The starting design is a 112-residue nanobody that sits against a mostly loop-built patch of a family I36 peptidase inhibitor from Streptomyces sp. CB02923 (the sequence may be a single domain of it). Every structure and binding outcome here is a prediction, with no measured affinity behind it.

Target: MGAGPALAAPGAYVTVGYGINACESGKLCLYKDVNHNSRATHAVMLTNRNVNSLSNYEFDNKASSYVNRSGRVVTLYKGQLHKGAEMTLDPGNRARVFPTGWDDTITSIKFH

Starting nanobody: EVQLVESGGGLVQAGGSLRLSCVASGIDIKDDWVAWYRQPPGNERDWVATIYKEKTYYADSVKGRFTVSRDNAKNTLYLQMNSLEPEDTATYYCWDGNGDIWGQGTLVTVSS

Predicted starting complex, target first:
């Protein structure tokens, strides 16, 4: 009847893009470069669900900026499986850079 | 089936007020993360406000003017919009975060 699974938006995936609008509504987005990849298109990791290890998306320890368009509170972790040091993002939070010590350290994601 | 239905949109002059409603059926939105998003003409859908239990969150552009609330007995989410401005013109969507379900939208046009 309808189109197959390929037309359904994936819950978690990596694409290339720049700017805030590369972050799909309903998703948490992690950007490879600072300022939301504003200087050139680069990788963007998008998810609306828990990610046990960003290494499964070749995005482990790569995030340098973020946008939380998920409408939910999200926790980012330095370790796999939601372990290690953590930081929490309220709905609508966005940052052009991570706080000191957090650039290129994000490894897992948990939605609340 | 499961659906969210927005209503209350329309044409209003700048400085005016509108109240949007979102009625959920087929799911119970009590205790869910529920939110309003809006899509201005020619732009991407963007987050407006979220309610979870007794906590509310607002985009900076609407703080002090918009109020999100929920009536659990009616399984309904509301958005009270005051001091409307032309830049508030958009299609407004209701979203349930638990089910990742969107309504079909209600158009709000704010004339100068």

Numbering runs sequentially along each chain, not by an antibody scheme. The binder's W33, in CDR1, lies against target R72, V73 and H112 and hydrogen-bonds to the H112 backbone. In CDR2, T50 bonds to the backbone of target G71, and Y57 covers target V73, D90 and P91. In CDR3, W95 rests on target S70, G71 and R72, while D100 bonds to target N48.

The framework also takes part. Binder Y37 bonds to the backbone of target R69 and G71, D46 forms a salt bridge with target R69, and W47 leans on target P91 and G92. Binder Y37, R45 and W102 gather around target S25, and E44 meets target N21. This design is the current lead until a step, each a set of binder substitutions, improves on it.

Step 1 makes T50I, Y57F, G97P and D100T, and is predicted to be deleterious. The model cannot place the variant reliably, so there are no new contacts to read. Isoleucine lacks the hydroxyl that T50 offers the backbone of target G71, a plausible cost, but the other substitutions may matter as much.

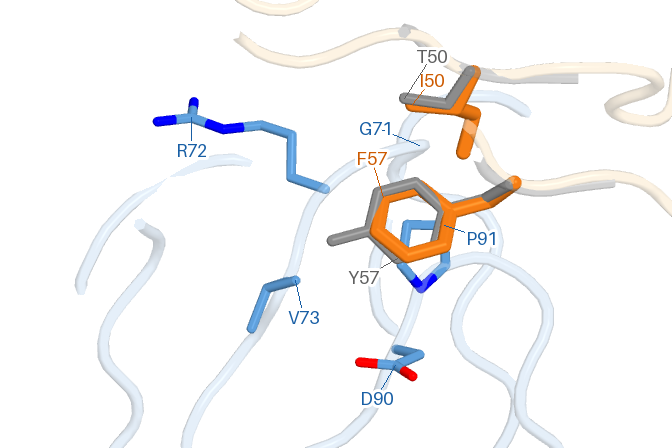
Y57F and T50I overlaid on the lead's pose near target G71, V73, D90 and P91, with old side chains gray, new ones orange and target residues blue. These views use one predicted model apiece and draw its polar contacts as dashes; the discussion ignores those that don't recur across predictions.

Step 2 combines T50N, Y57H and G97A, and the result is less likely to bind, by the model. Its position on the target is uncertain. Asparagine can hydrogen-bond, but perhaps not with the geometry target G71 needs, and histidine offers a smaller, more polar ring to target V73 and P91.

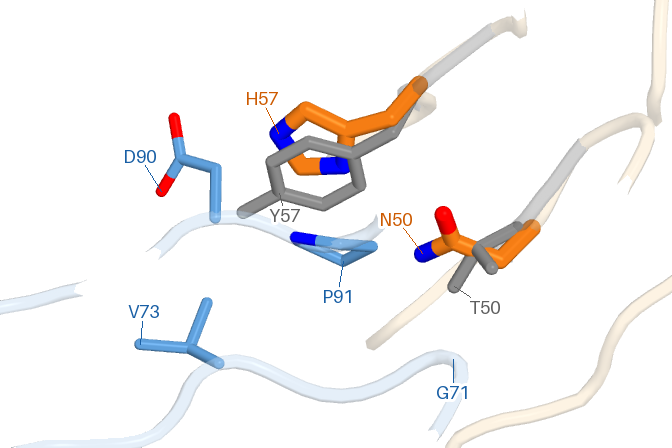
Y57H and T50N overlaid on the lead's pose beside target G71, V73, D90 and P91.

With T50M, W95Y and G97E, step 3 is predicted to be deleterious. No dependable complex emerges. Methionine gives up the hydroxyl at 50, and tyrosine shrinks the ring lying along target S70 to R72. Glutamate at 97 might in principle pair with target R72, but nothing shows that it does.

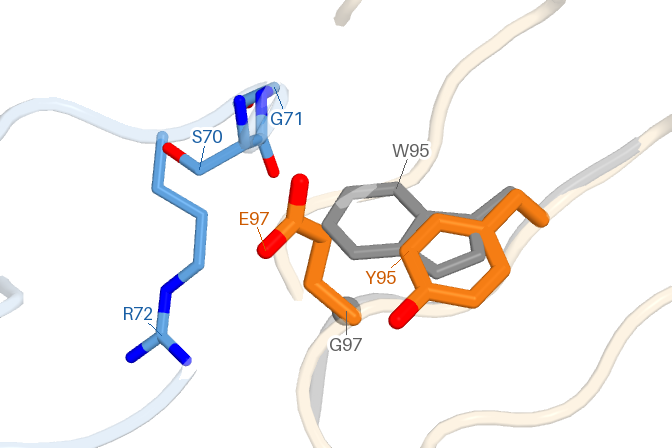
W95Y and G97E overlaid on the lead's pose next to target S70, G71 and R72.

Step 4 brings W33Y, T50V, Y57H and G97R, which make binding less likely in the model. The pose is unresolved. Valine has threonine's shape without its hydroxyl, and the new arginine would sit near the like-charged target R72. Either could hurt, as could the smaller rings at 33 and 57.

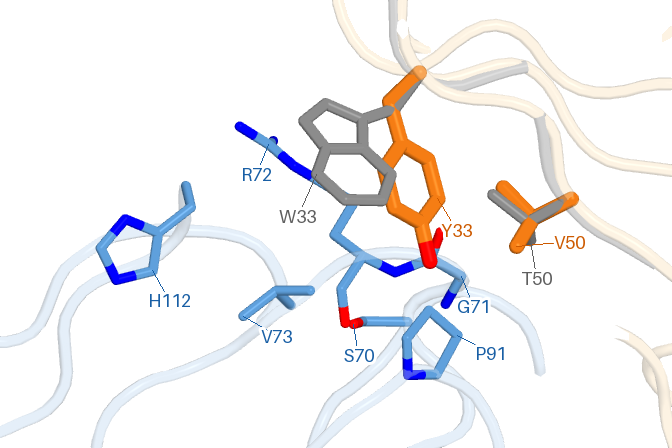
W33Y and T50V overlaid on the lead's pose among target G71, R72, V73 and H112.

T50F, Y57F, W95Q and D100L make up step 5, and the prediction is deleterious. The model finds no convincing arrangement. The side chains that bonded to target G71 and N48 both become hydrophobic, and the indole against target R72 is gone. Every step so far removes the hydroxyl at 50, though never as the only change.

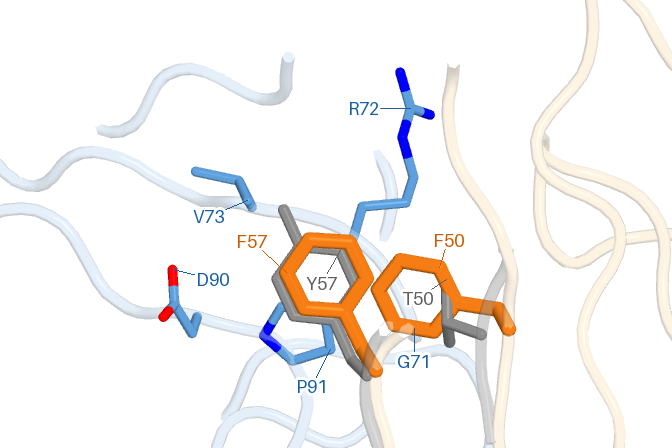
T50F and Y57F overlaid on the lead's pose by target G71, V73, D90 and P91.

Step 6 introduces T50S, Y52K and D100Q, and is predicted to be strongly beneficial. Serine keeps the bond to the backbone of target G71 with less bulk. Glutamine keeps the bond to target N48 and, being longer than aspartate, also lies against that residue. K52 grazes target H112, where tyrosine made no lasting contact.

Elsewhere, binder W33 reaches target P91 and Y37 gains a bond to the backbone of target S70, while W95 loses touch with S70. The gain may come from a closer fit around the same hydrogen bonds, but no one substitution can be credited. All three are carried into the current lead.

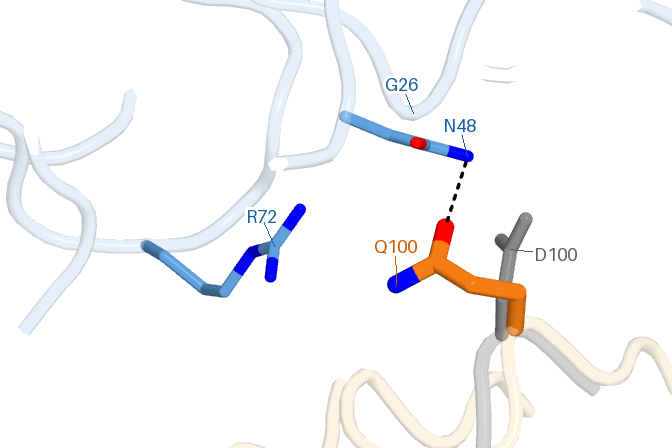
D100Q shown with target G26, N48 and R72.

Step 7 applies D32S, T56P and Y57F, leaving the design far less likely to bind, by the model. It has no trustworthy pose. Neither D32 nor T56 held a steady contact, and phenylalanine keeps the ring that faced target V73, D90 and P91, so contacts explain little. Proline might distort the backbone just before that ring.

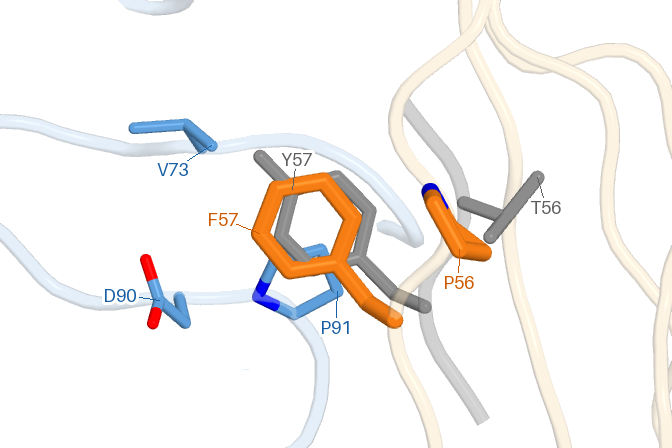
Y57F and T56P with target V73, D90 and P91.

Y57N, W95L and Q100H follow in step 8, with a strongly deleterious predicted effect. The variant is not placed with any certainty. It loses the aromatic faces over target P91 and R72, and trades the flexible amide at target N48 for a stiffer ring. Any of these could be responsible.

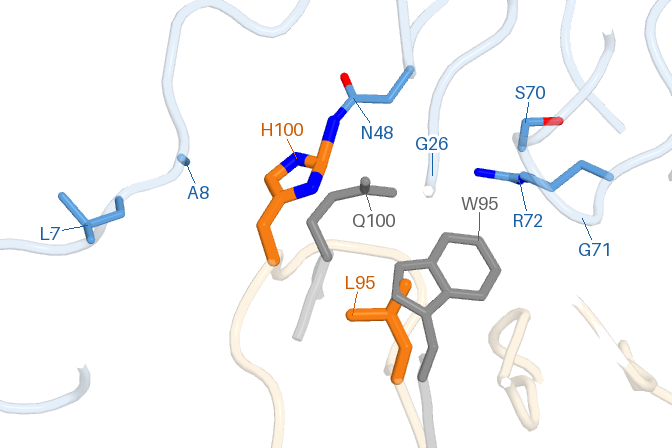
Q100H and W95L near target N48, S70, G71 and R72.

In step 9, W33F, S50G and Y57D make modelled binding much less likely. No clear binding mode remains. Glycine has no side chain to bond with target G71, phenylalanine lacks the indole's hydrogen-bond donor near target H112, and aspartate at 57 would put a negative charge beside target D90.

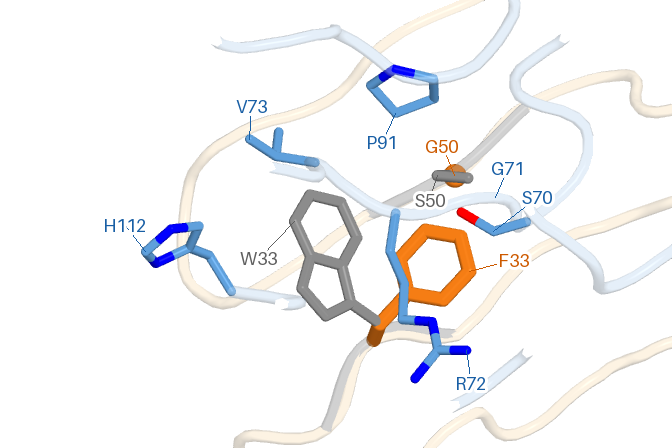
W33F and S50G overlaid on the lead's pose near target G71, R72, V73 and H112.

Step 10 consists of S50D, Y57L and G97S, and is predicted to be highly deleterious. The model does not settle on a pose. If S50 donates its hydrogen bond to the carbonyl of target G71, a charged aspartate could not do the same. Leucine stays hydrophobic but has no flat face for target P91.

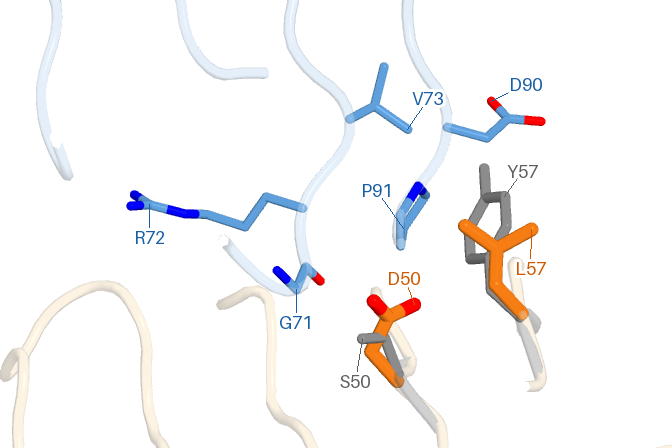
Y57L and S50D overlaid on the lead's pose beside target G71, V73, D90 and P91.

Step 11 makes W33T, K53D, Y57F and G97S, and the design is more likely to bind, by the model. T33 gives up tryptophan's contacts with target V73, P91 and H112's surface, yet still touches target R72 and bonds to the H112 backbone. F57 covers target V73, D90 and P91 as tyrosine did. S97, like glycine, only brushes target R72, and position 53 stays out of steady contact.

The pose shifts. Binder W47 now meets target G71, and Q100 bonds to the backbone of target N48, while Y37 lets go of target S25 and the R69 and G71 backbones. The smaller residue at 33 may allow this reseating, though that is not isolated. All four substitutions join the current lead. Y57F and G97S both appeared in earlier losing sets, so a poor result for a set does not condemn each member.

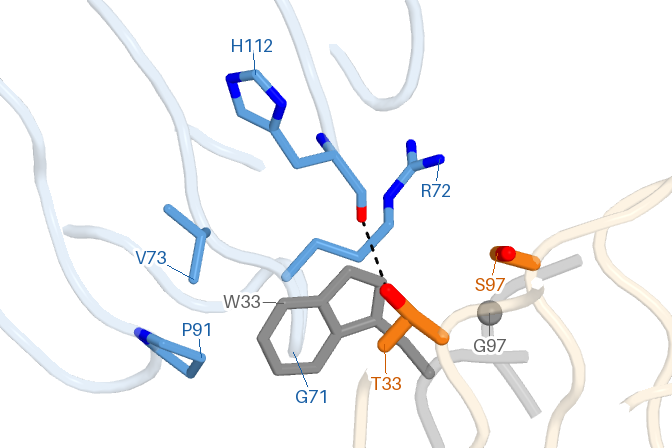
W33T and G97S with target G71, R72, V73, P91 and H112.

Step 12 adds D28N, I29F and G99P, which are predicted to be beneficial. None of these positions holds a steady target contact before or after, so the contacts do not explain the gain. Proline may stiffen CDR3 next to Q100, or the other two may alter how CDR1 folds. This variant becomes the current lead.

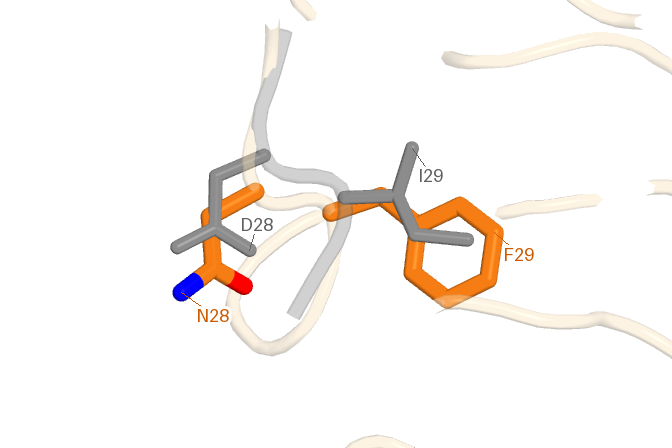
D28N and I29F, with no target residue close enough to be drawn.

Step 13 tries T33H, K52N and F57W, and the model rates the variant far less likely to bind. Its placement is unreliable. Larger side chains at 33 and 57 may not suit the shifted pose, and asparagine may be too short to reach target H112, against which K52 now rests.

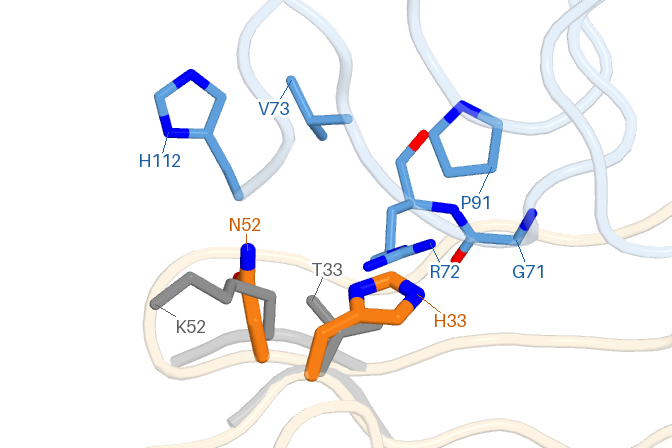
T33H and K52N overlaid on the lead's pose near target R72, V73 and H112.

For step 14, S50T, F57M and S97F, the prediction is strongly deleterious. No well-defined complex results. Threonine bonded to target G71 in the starting design, so its chemistry is not obviously at fault. Losing the ring over target V73 and P91, or crowding target R72 with phenylalanine, could also account for the drop.

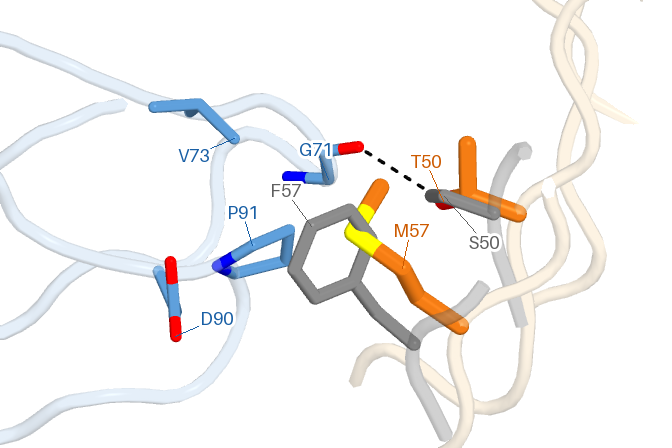
F57M and S50T with target G71, V73, D90 and P91.

Step 15 brings together T33N, F57R, W95M and S97T, and is predicted to be very deleterious. The model is unsure where the binder goes. Arginine could in principle pair with target D90, but it replaces the ring covering target V73 and P91. The other three substitutions all change what lies next to target R72.

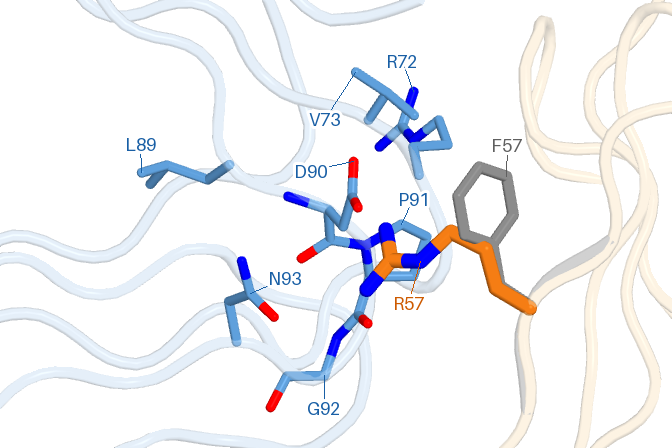
F57R overlaid on the lead's pose among target V73, D90, P91 and G92.

T33D, S50T and S97N, in step 16, leave binding much less likely in the model. The pose is in doubt even though F57 and W95 are intact. Aspartate near target R72 might seem attractive, but it may be unable to replace threonine's bond to the backbone of target H112. The other substitutions may contribute too.

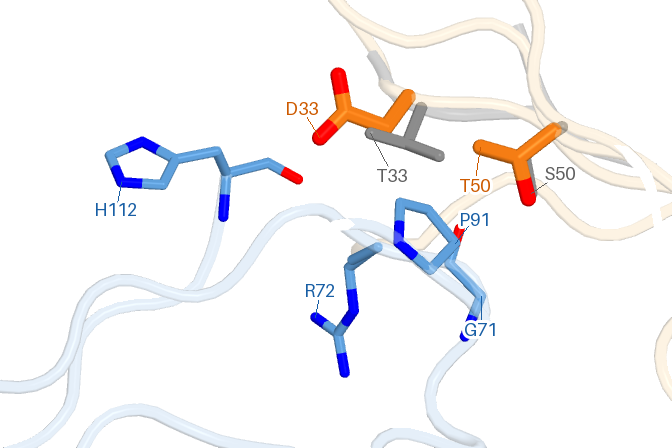
T33D and S50T overlaid on the lead's pose by target G71, R72, P91 and H112.

Step 17 makes S50T, F57Y and Q100D, all returns to starting residues, and is predicted to be strongly deleterious. Here the contacts can be read. T50 keeps the bond to target G71 and also touches target P91, while Y57 covers the same patch as phenylalanine. D100, however, loses steady contact with the target, including glutamine's bond to the N48 backbone, and binder T33 comes away from target R72. This suggests that glutamine's reach matters in the shifted pose, although extra bulk at 50 or 57 could share the blame.

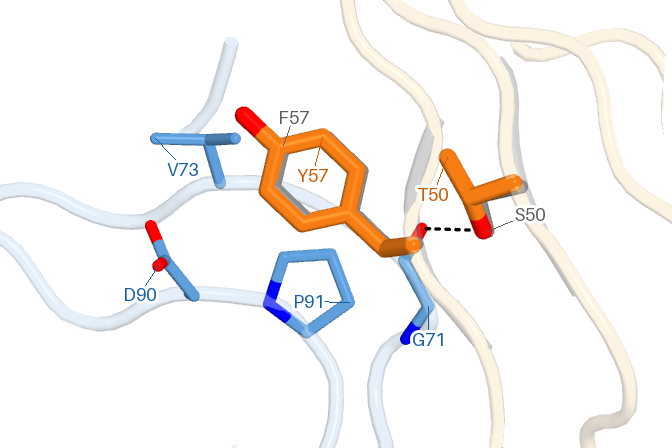
F57Y and S50T with target G71, V73, D90 and P91.

The best design overall is the one from step 12, which is far more likely to bind than the start, by the model, and has a confidently predicted interface. It carries D28N, I29F, W33T, T50S, Y52K, K53D, Y57F, G97S, G99P and D100Q.

Final nanobody: EVQLVESGGGLVQAGGSLRLSCVASGINFKDDTVAWYRQPPGNERDWVASIKDEKTFYADSVKGRFTVSRDNAKNTLYLQMNSLEPEDTATYYCWDSNPQIWGQGTLVTVSS

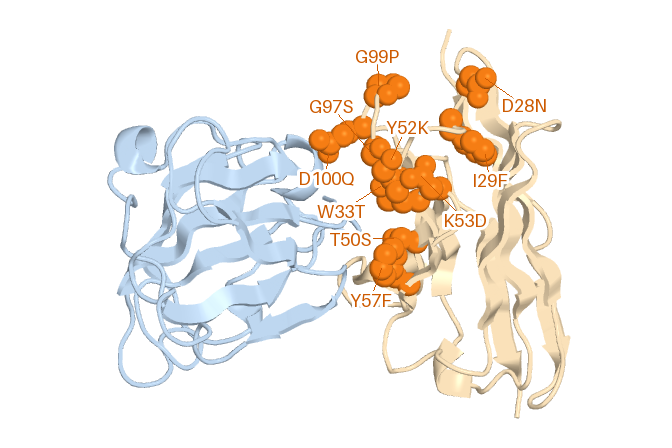
The whole final complex, with the target pale blue, the binder pale orange and side chains that differ from the start as orange spheres.

The predictions favor a binder that hydrogen-bonds to the target's exposed backbone and lays aromatic rings alongside. They favor a small hydroxyl, serine, at 50 for target G71, threonine at 33 for target H112 and R72, and glutamine at 100 for target N48. Phenylalanine at 57 covers target V73, D90 and P91, with tyrosine making the same contacts. W95 rests on target R72, and K52 on target H112.

The unchanged framework completes the modelled interface. Binder W47 lies on target G71, P91 and G92, Y37 bonds to the backbone of target S70, the R45 backbone bonds to target S25, and E44 and D46 form salt bridges with target R69.

The predictions disfavor sets that remove the hydroxyl at 50, replace W95, put anything but phenylalanine or tyrosine at 57, or place a residue larger than serine at 97. Because every substitution came with others, these are patterns across combinations and not proven effects of single residues.